The target is the ribosome-associated translation inhibitor RaiA from a Gemmatimonadota bacterium.

Target sequence: MKVEIVARHCELDDALREKAESIVDRWPRYDSSASHARLAFDVQGSSHTVDAQVWRDRHEPVAAKGEGGDFRAALDEVDERIRRILRKDKQKRSKHQTEPADFPG

Starting minibinder sequence: SSLEGMRLYRRSDGRYVLAAFFERDADGTVRVNIYDPNARLLAEEPNVPPADKDAAADRLAREILADPDFRRSLEYQ

In silico complex, binder last:
Amino acid sequence: MKVEIVARHCELDDALREKAESIVDRWPRYDSSASHARLAFDVQGSSHTVDAQVWRDRHEPVAAKGEGGDFRAALDEVDERIRRILRKDKQKRSKHQTEPADFPG
Amino acid sequence: SSLEGMRLYRRSDGRYVLAAFFERDADGTVRVNIYDPNARLLAEEPNVPPADKDAAADRLAREILADPDFRRSLEYQ
């Protein structure tokens, strides 16, 4: 599984980056179609956030946010939310977010 | 900035081909990012008023879907 890590208004040490990569590498255990993830780390004041976007083969991407007093807490929360979404996705696959687009060619 | 939503673009058979993600910046504007199904960033438009975010995403997606190179890449998915 491929992972992109983005840091905004912050720098990530190696230990946090390794934790993030380890967490992402476990996500395919919950949905084997998961292929790419993007984690965006940000801090505004004391609020630390991690936004996660997960792309899947032949399925819609999923997304979640985690928040905490430090990045480890925010990362743990976003992990829990992504795992929950990936396990329960069957009911959400019928959800319509936009009208289909059809293009000539 | 904070991720606040997404908008999906699909073929007539229902298979999605683009995802727009909306990120709210601290000044209250939205950044619109368009990705293909392989997580490749194809377009980005910052400083969008929130009321206009769907229209901006639709415009960017329409431009991408009209691109012959992108259309050709869909034939091999």

The structures, and every judgment that a change helps, harms or preserves binding, come from computation rather than measurement.

The first trial makes E23→L in the binder's second strand, where the glutamate forms salt bridges with target R8 and R38. The variant shows reduced predicted binding. Leucine only grazes target D51, and binder S1 also loses its hydrogen bond to target R8. The two arginines probably want a countercharge, which leucine cannot supply. The starting design remains the baseline.

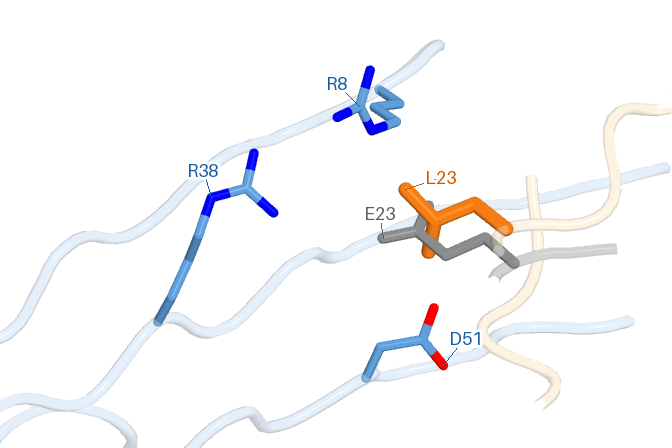
E23→L beside target R8, R38 and D51, with the old side chain in gray, the new one in orange and target residues in blue. Dashes in these pictures mark polar contacts in a single prediction; some don't hold up in repeat predictions, and the text doesn't count them.

The next trial pairs Y16→P with R31→L. Binder Y16 sits in a loop against target H59, E60 and P61, while R31, in the third strand, has no lasting partner. With both present, the binder's hold is predicted to loosen sharply, and no reliable bound arrangement emerges. I suspect the missing aromatic ring or proline's constraint on the loop, but the two substitutions cannot be separated.

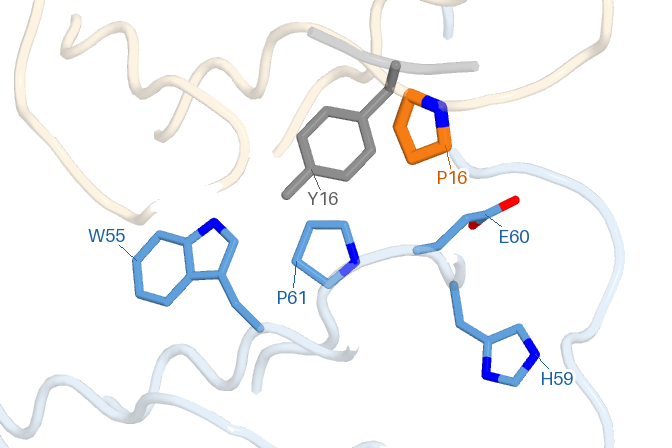
Y16→P with target W55, H59, E60 and P61.

F21→I changes a second-strand residue that rests on target Q53, W55 and P61. The expected effect is much weaker binding. Isoleucine keeps Q53 and W55 but misses P61. Elsewhere, binder R10 stops packing against target E60, and binder L65 picks up target A101. A short, branched side chain seems unable to span this patch as a flat ring does.

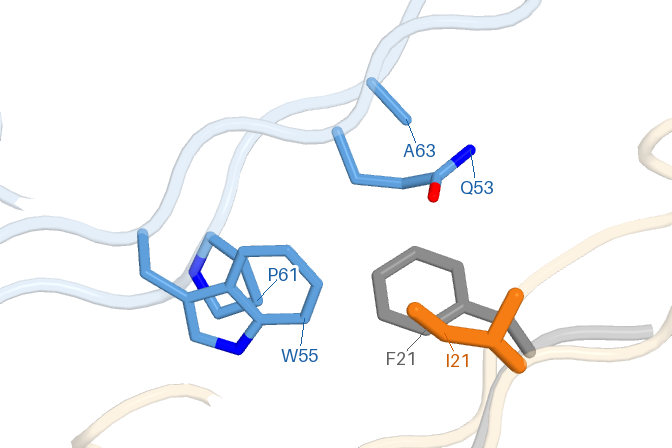
F21→I with target Q53, W55, P61 and A63.

L8→T and P37→S come together. Binder L8, in the first strand, lies against target E60 and P61, and the loop residue P37 brushes target W55. My reading of the prediction is that the pair strengthens binding, and it becomes the baseline. T8 keeps the E60 contact, S37 still only brushes W55, and binder A19 now meets target P61. A smaller, polar residue may suit the neighboring carboxylate, or the loop may relax without proline; neither substitution can claim the gain alone.

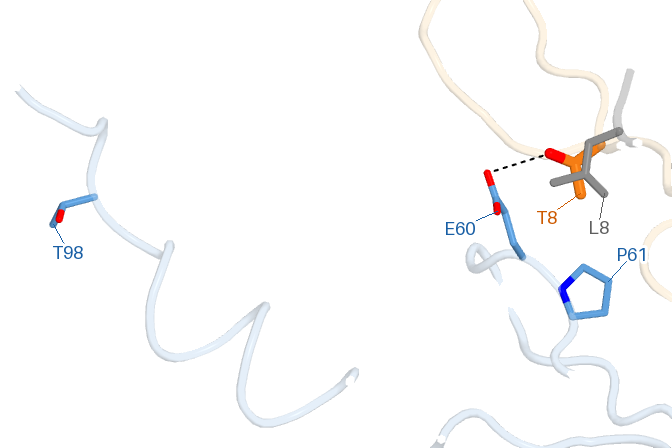
L8→T with target E60, P61 and T98.

L3→I and M6→F both fall in the first strand. Binder L3 makes a backbone hydrogen bond to target D51 and leans on D51 and Q53, while M6 touches target P61. This variant shows greatly reduced binding in the model. I3 keeps leucine's contacts and F6 adds target E60, but binder S2 trades its hydrogen bond to target K65 for simple packing, and R10 no longer lies against E60. The new shapes may disturb how the strand seats.

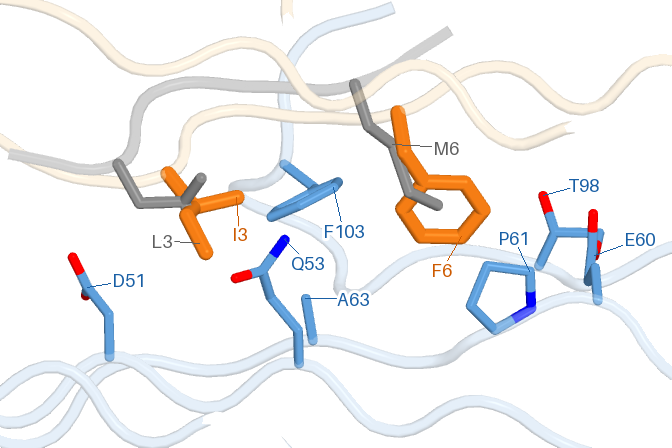
L3→I and M6→F with target residues including D51, Q53, E60 and P61.

A39→K replaces a loop alanine tucked against target H36 and W55. With lysine there, the computed hold loosens greatly. K39 touches the same two residues, and the only loss is binder R10's packing against target E60, so the contacts explain little. Perhaps the site has no comfortable room for a long, charged side chain.

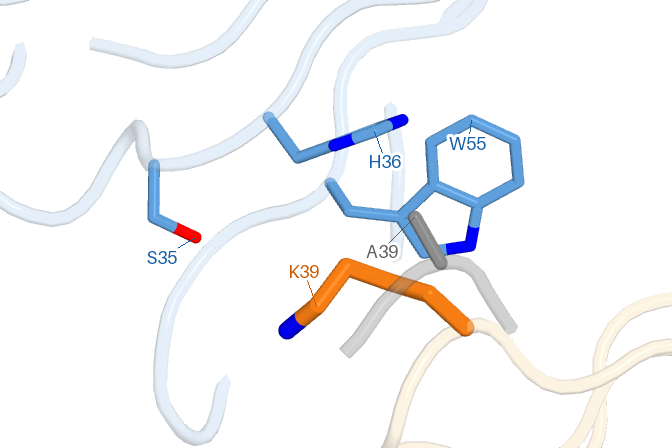
A39→K with target S35, H36 and W55.

F21→W and E23→M alter both the ring lying on target Q53, W55 and P61 and the acid paired with target R8 and R38. The predicted effect is that binding gets far weaker, with no dependable placement of the binder. Methionine cannot make the salt bridges, which fits the earlier leucine result, though the larger ring may contribute too.

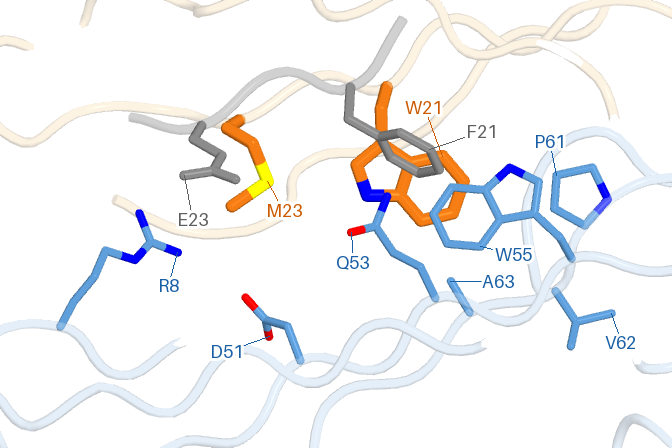
F21→W and E23→M with target residues including R8, Q53, W55 and P61.

The next trial combines L3→E, A19→I and E23→K. In the baseline, L3 sits on target D51 and Q53, A19 on target P61, and E23 by the target arginines. Going by the model, the combination weakens binding severely, and the binder finds no convincing position. Repulsion is a plausible cause, since the baseline geometry would put an acid beside D51 and a lysine beside R8 and R38.

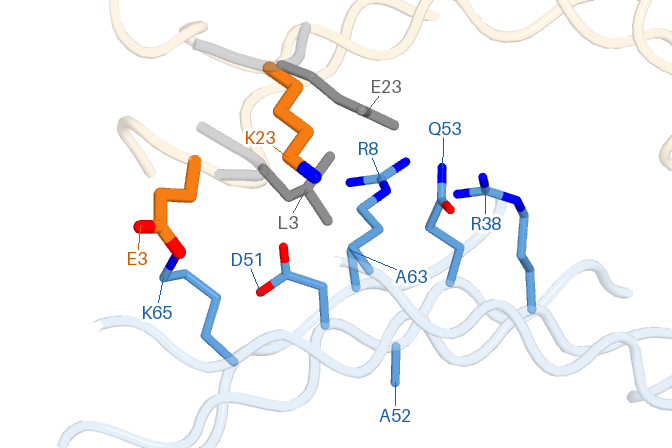
L3→E and E23→K, with the variant laid onto the earlier design's pose, near target R8, R38, D51 and K65.

A39→N returns to the alanine against target H36 and W55. The variant shows much poorer predicted binding. Asparagine keeps both contacts and adds a hydrogen bond to H36, but the binder shifts and its E23 loses the salt bridge to target R38. As with lysine, I infer that extra bulk here is costly, even when it brings a new bond.

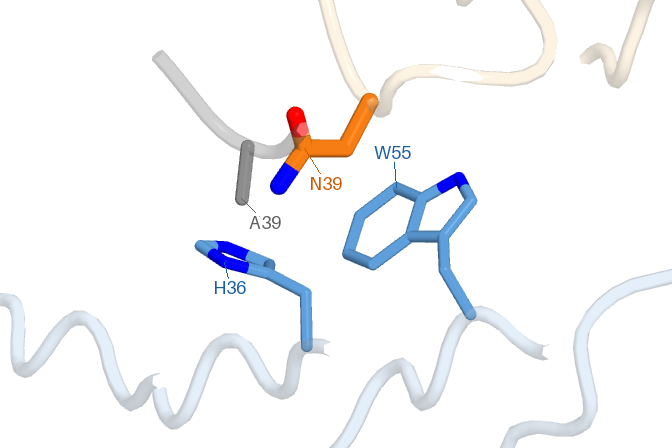
A39→N with target H36 and W55.

M6→G and Y35→R replace the methionine on target P61 and the third-strand tyrosine on target W55. Provided both are present, the hold is expected to loosen drastically. The modelled complex is too uncertain to read contacts from. Both substitutions remove nonpolar surface, and glycine may also destabilize the strand, so either could be responsible.

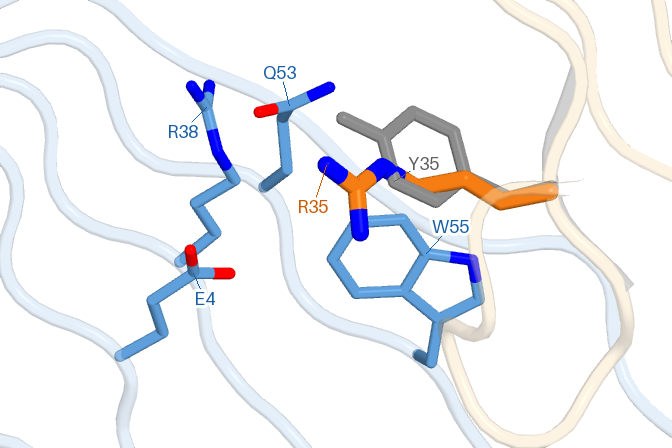
Y35→R, with the variant laid onto the earlier design's pose, near target E4, R38, Q53 and W55.

T8→P comes with L60→R. Binder T8 touches target E60, while binder L60 is in the helix, without a steady target contact. The computed effect is that binding gets neither clearly stronger nor weaker, so the baseline stays. P8 still touches E60, R60 finds no partner, and the binder shifts. Its D36 gains a backbone hydrogen bond to target W55, while R10 loses both packing and salt bridge with E60, and Y16 leaves target P61. These changes may roughly cancel.

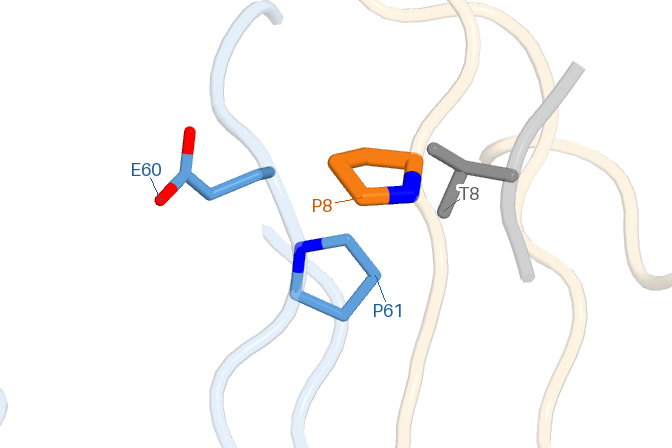
T8→P with target E60 and P61.

L3→N and Y16→F change the leucine on target D51 and Q53 and the tyrosine on the target's H59–P61 loop. I read the prediction as a large weakening. The binder moves, N3 makes no stable contact, and F16 keeps E60 and P61 but not H59. The hydrogen bonds from binder S1 to target R8 and from S2 to target K65 disappear, as does R10's packing on E60. Leucine may anchor the binder's N-terminus, although the lost tyrosine hydroxyl could also matter.

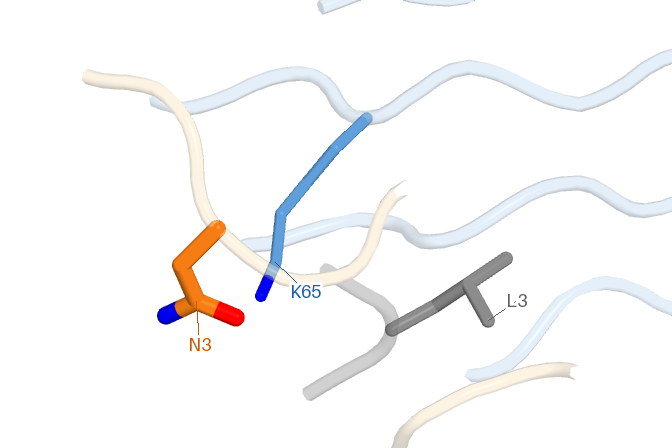
L3→N near target K65, with the old binder laid onto the new pose.

F21→W is now tried alone, at the ring covering target Q53, W55 and P61. The variant shows sharply reduced binding in the calculation. Tryptophan keeps those partners and reaches target A63, but binder A19 loses target P61 and S2 loses its hydrogen bond to target K65. With these neighbors, the larger ring apparently gains its contact at the expense of others.

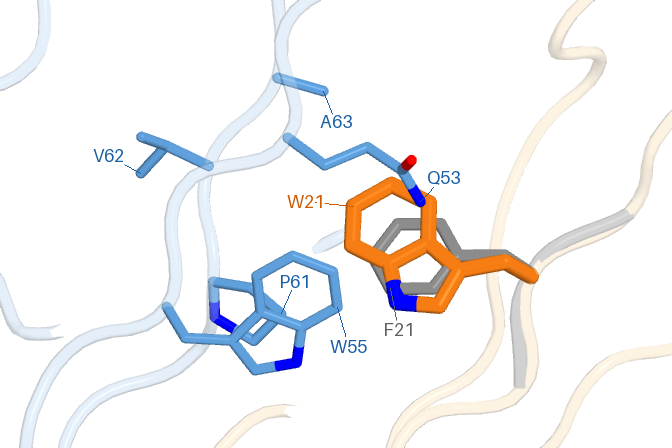
F21→W with target Q53, W55, P61 and A63, the old binder laid onto the new pose.

S2→D, T8→H and R10→K all lie along the first strand. S2 hydrogen-bonds to target K65, and T8 and R10 both touch target E60, R10 through a salt bridge. With all three present, the predicted hold loosens greatly, leaving no trustworthy bound structure. Aspartate near K65 and lysine near E60 look sensible by charge, so shape may be the problem, but I cannot assign it to one position.

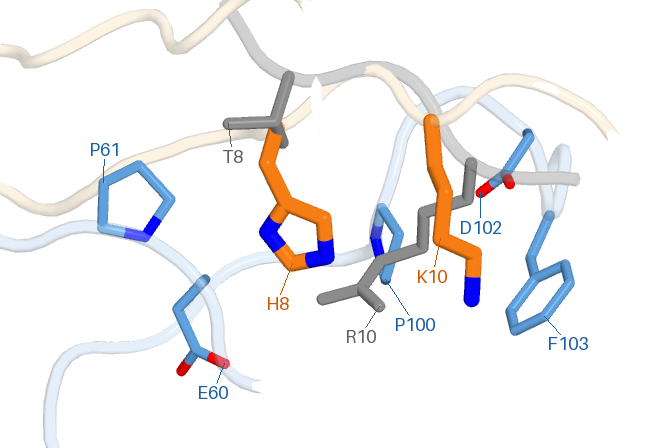
T8→H and R10→K with target E60, P61, P100, D102 and F103.

Y16→G and S37→W take a ring from the binder loop on target H59, E60 and P61 and add one to the loop that grazes target W55. The expected effect is far weaker binding. W37 lies against W55 and P61 and hydrogen-bonds to the target R56 backbone, while G16 loses touch. The binder shifts, its R7 pairing with target E99 and T8 with target T98, but S2 loses target K65, E23 loses R38 and A39 loses H36. The new contacts seem a poor exchange for the old.

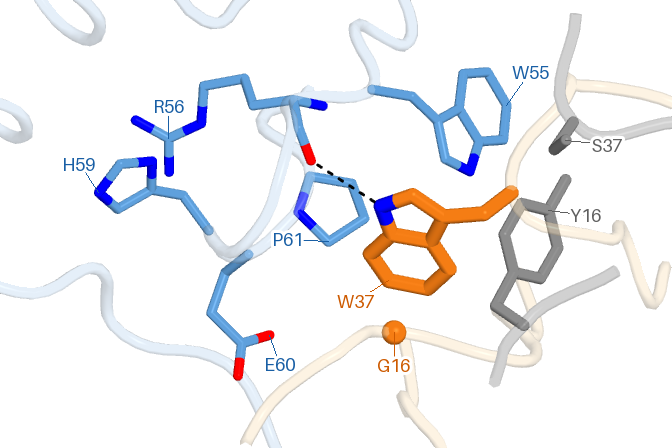
S37→W and Y16→G with target W55, R56, H59, E60 and P61.

The next trial combines A19→S, F21→W and A26→H. A19 touches target P61, F21 covers target Q53, W55 and P61, and the loop residue A26 has no steady partner. My reading of the model is that the set strengthens binding, and it becomes the baseline. S19 only skims W55 and P61, W21 adds target A63, and H26 rests on target H9 and hydrogen-bonds to target D42. Since tryptophan alone was harmful, its companions must matter: H26 may supply a new anchor, S19 may accommodate the ring, or both.

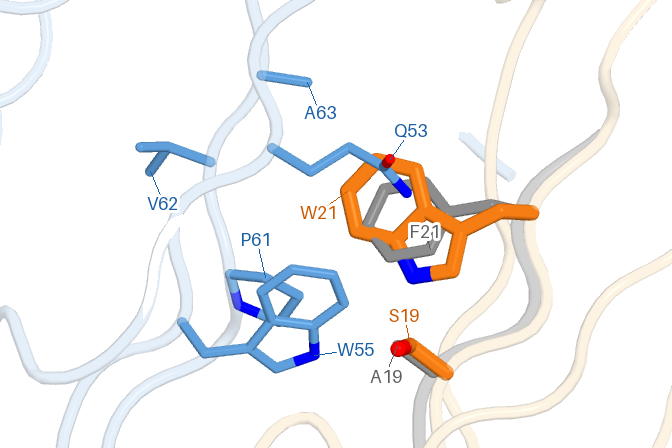
F21→W and A19→S with target Q53, W55, P61, V62 and A63.

S1→A, R10→K and A39→E follow. S1 hydrogen-bonds to target R8 and, through its backbone, D42; R10 pairs with target E60; A39 sits on target H36 and W55. The variant shows greatly reduced predicted binding. A1 keeps only the backbone bond, K10 preserves the salt bridge, and E39 adds a hydrogen bond to H36. The binder shifts, bringing S19 onto target P61 and parting E23 from target R38. The resemblance to A39→N makes position 39 my main suspect, though it is not isolated here.

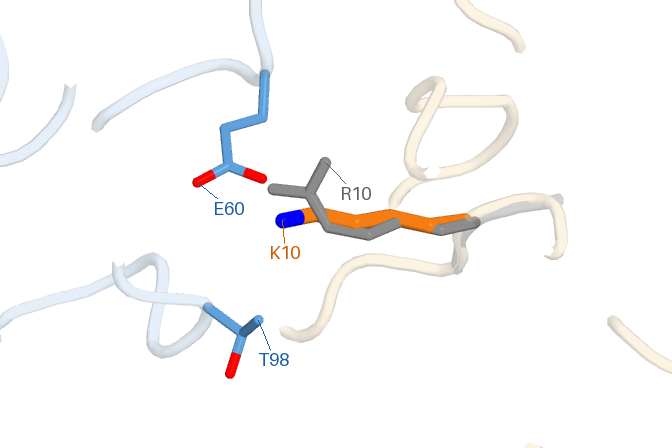
R10→K with target E60 and T98, the old binder laid onto the new pose.

Y16→H changes only the tyrosine lying along target H59, E60 and P61. With histidine in place, the modelled hold loosens. H16 retains just P61, which binder S19 now also contacts. The smaller, more polar ring probably covers too little of this target loop.

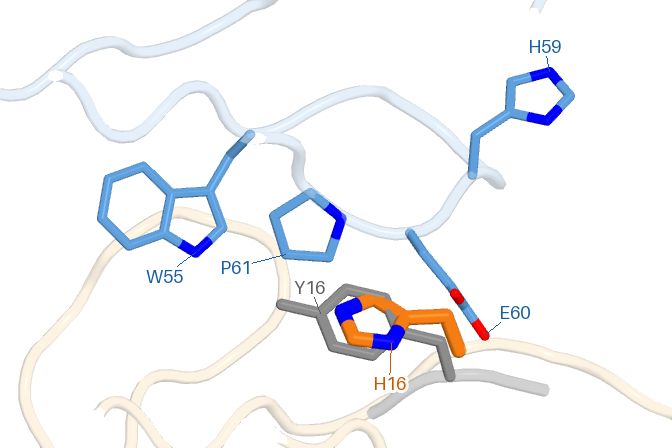
Y16→H with target W55, H59, E60 and P61.

N33→T alters a third-strand residue with no persistent target contact. The predicted effect is that binding gets stronger, and the substitution is kept. Threonine has no steady partner either, so direct contacts do not explain the gain. It favors β-strands more than asparagine does, and may steady the sheet that presents binder W21 and Y35.

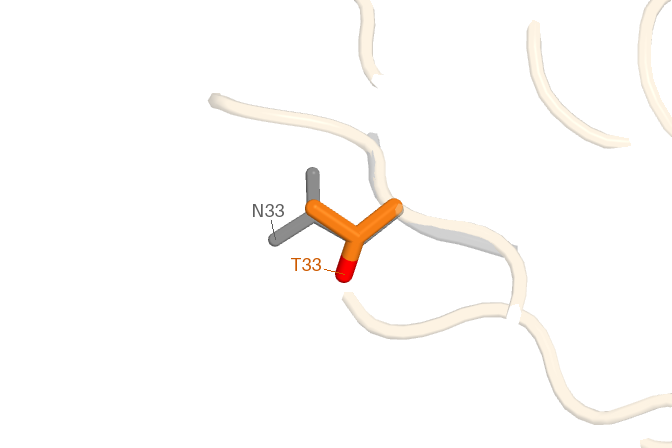
N33→T, with no target residue close enough to be drawn.

The best design overall carries L8→T, A19→S, F21→W, A26→H, N33→T and P37→S. It is predicted to bind far better than the start, with a confidently modelled interface.

Final sequence: SSLEGMRTYRRSDGRYVLSAWFERDHDGTVRVTIYDSNARLLAEEPNVPPADKDAAADRLAREILADPDFRRSLEYQ

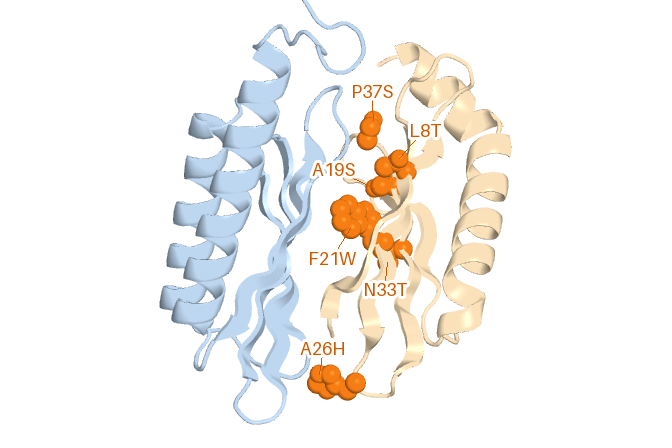
The final complex, with the target in pale blue, the binder in pale orange and side chains that differ from the start as orange spheres.

The predictions favor a binder that covers target W55 and P61 with aromatic and nonpolar side chains. Binder position 21 wants a ring: phenylalanine does better than isoleucine, and tryptophan succeeds only in the company of S19 and H26. Tyrosine is preferred at 16, against the target's E60–P61 loop. Y35 and M6 complete this surface, though they were only changed together. Position 39, against target H36 and W55, is best left as alanine.

Around that center, the models favor matched polar groups: binder E23 for target R8 and R38, H26 for target H9 and D42, and T8 and R10 for target E60, although one variant lost the R10 salt bridge without evident cost. At the N-terminus, binder S1, S2 and L3 hydrogen-bond to target D42, K65 and D51, with leucine also supplying packing. Threonine is favored at 33 despite making no steady contact.

The predictions argue against removing the acid at 23, enlarging 39, or shrinking the rings at 16 and 21. They also discourage judging a substitution by the contact it adds, since several variants gain one locally while losing established contacts elsewhere.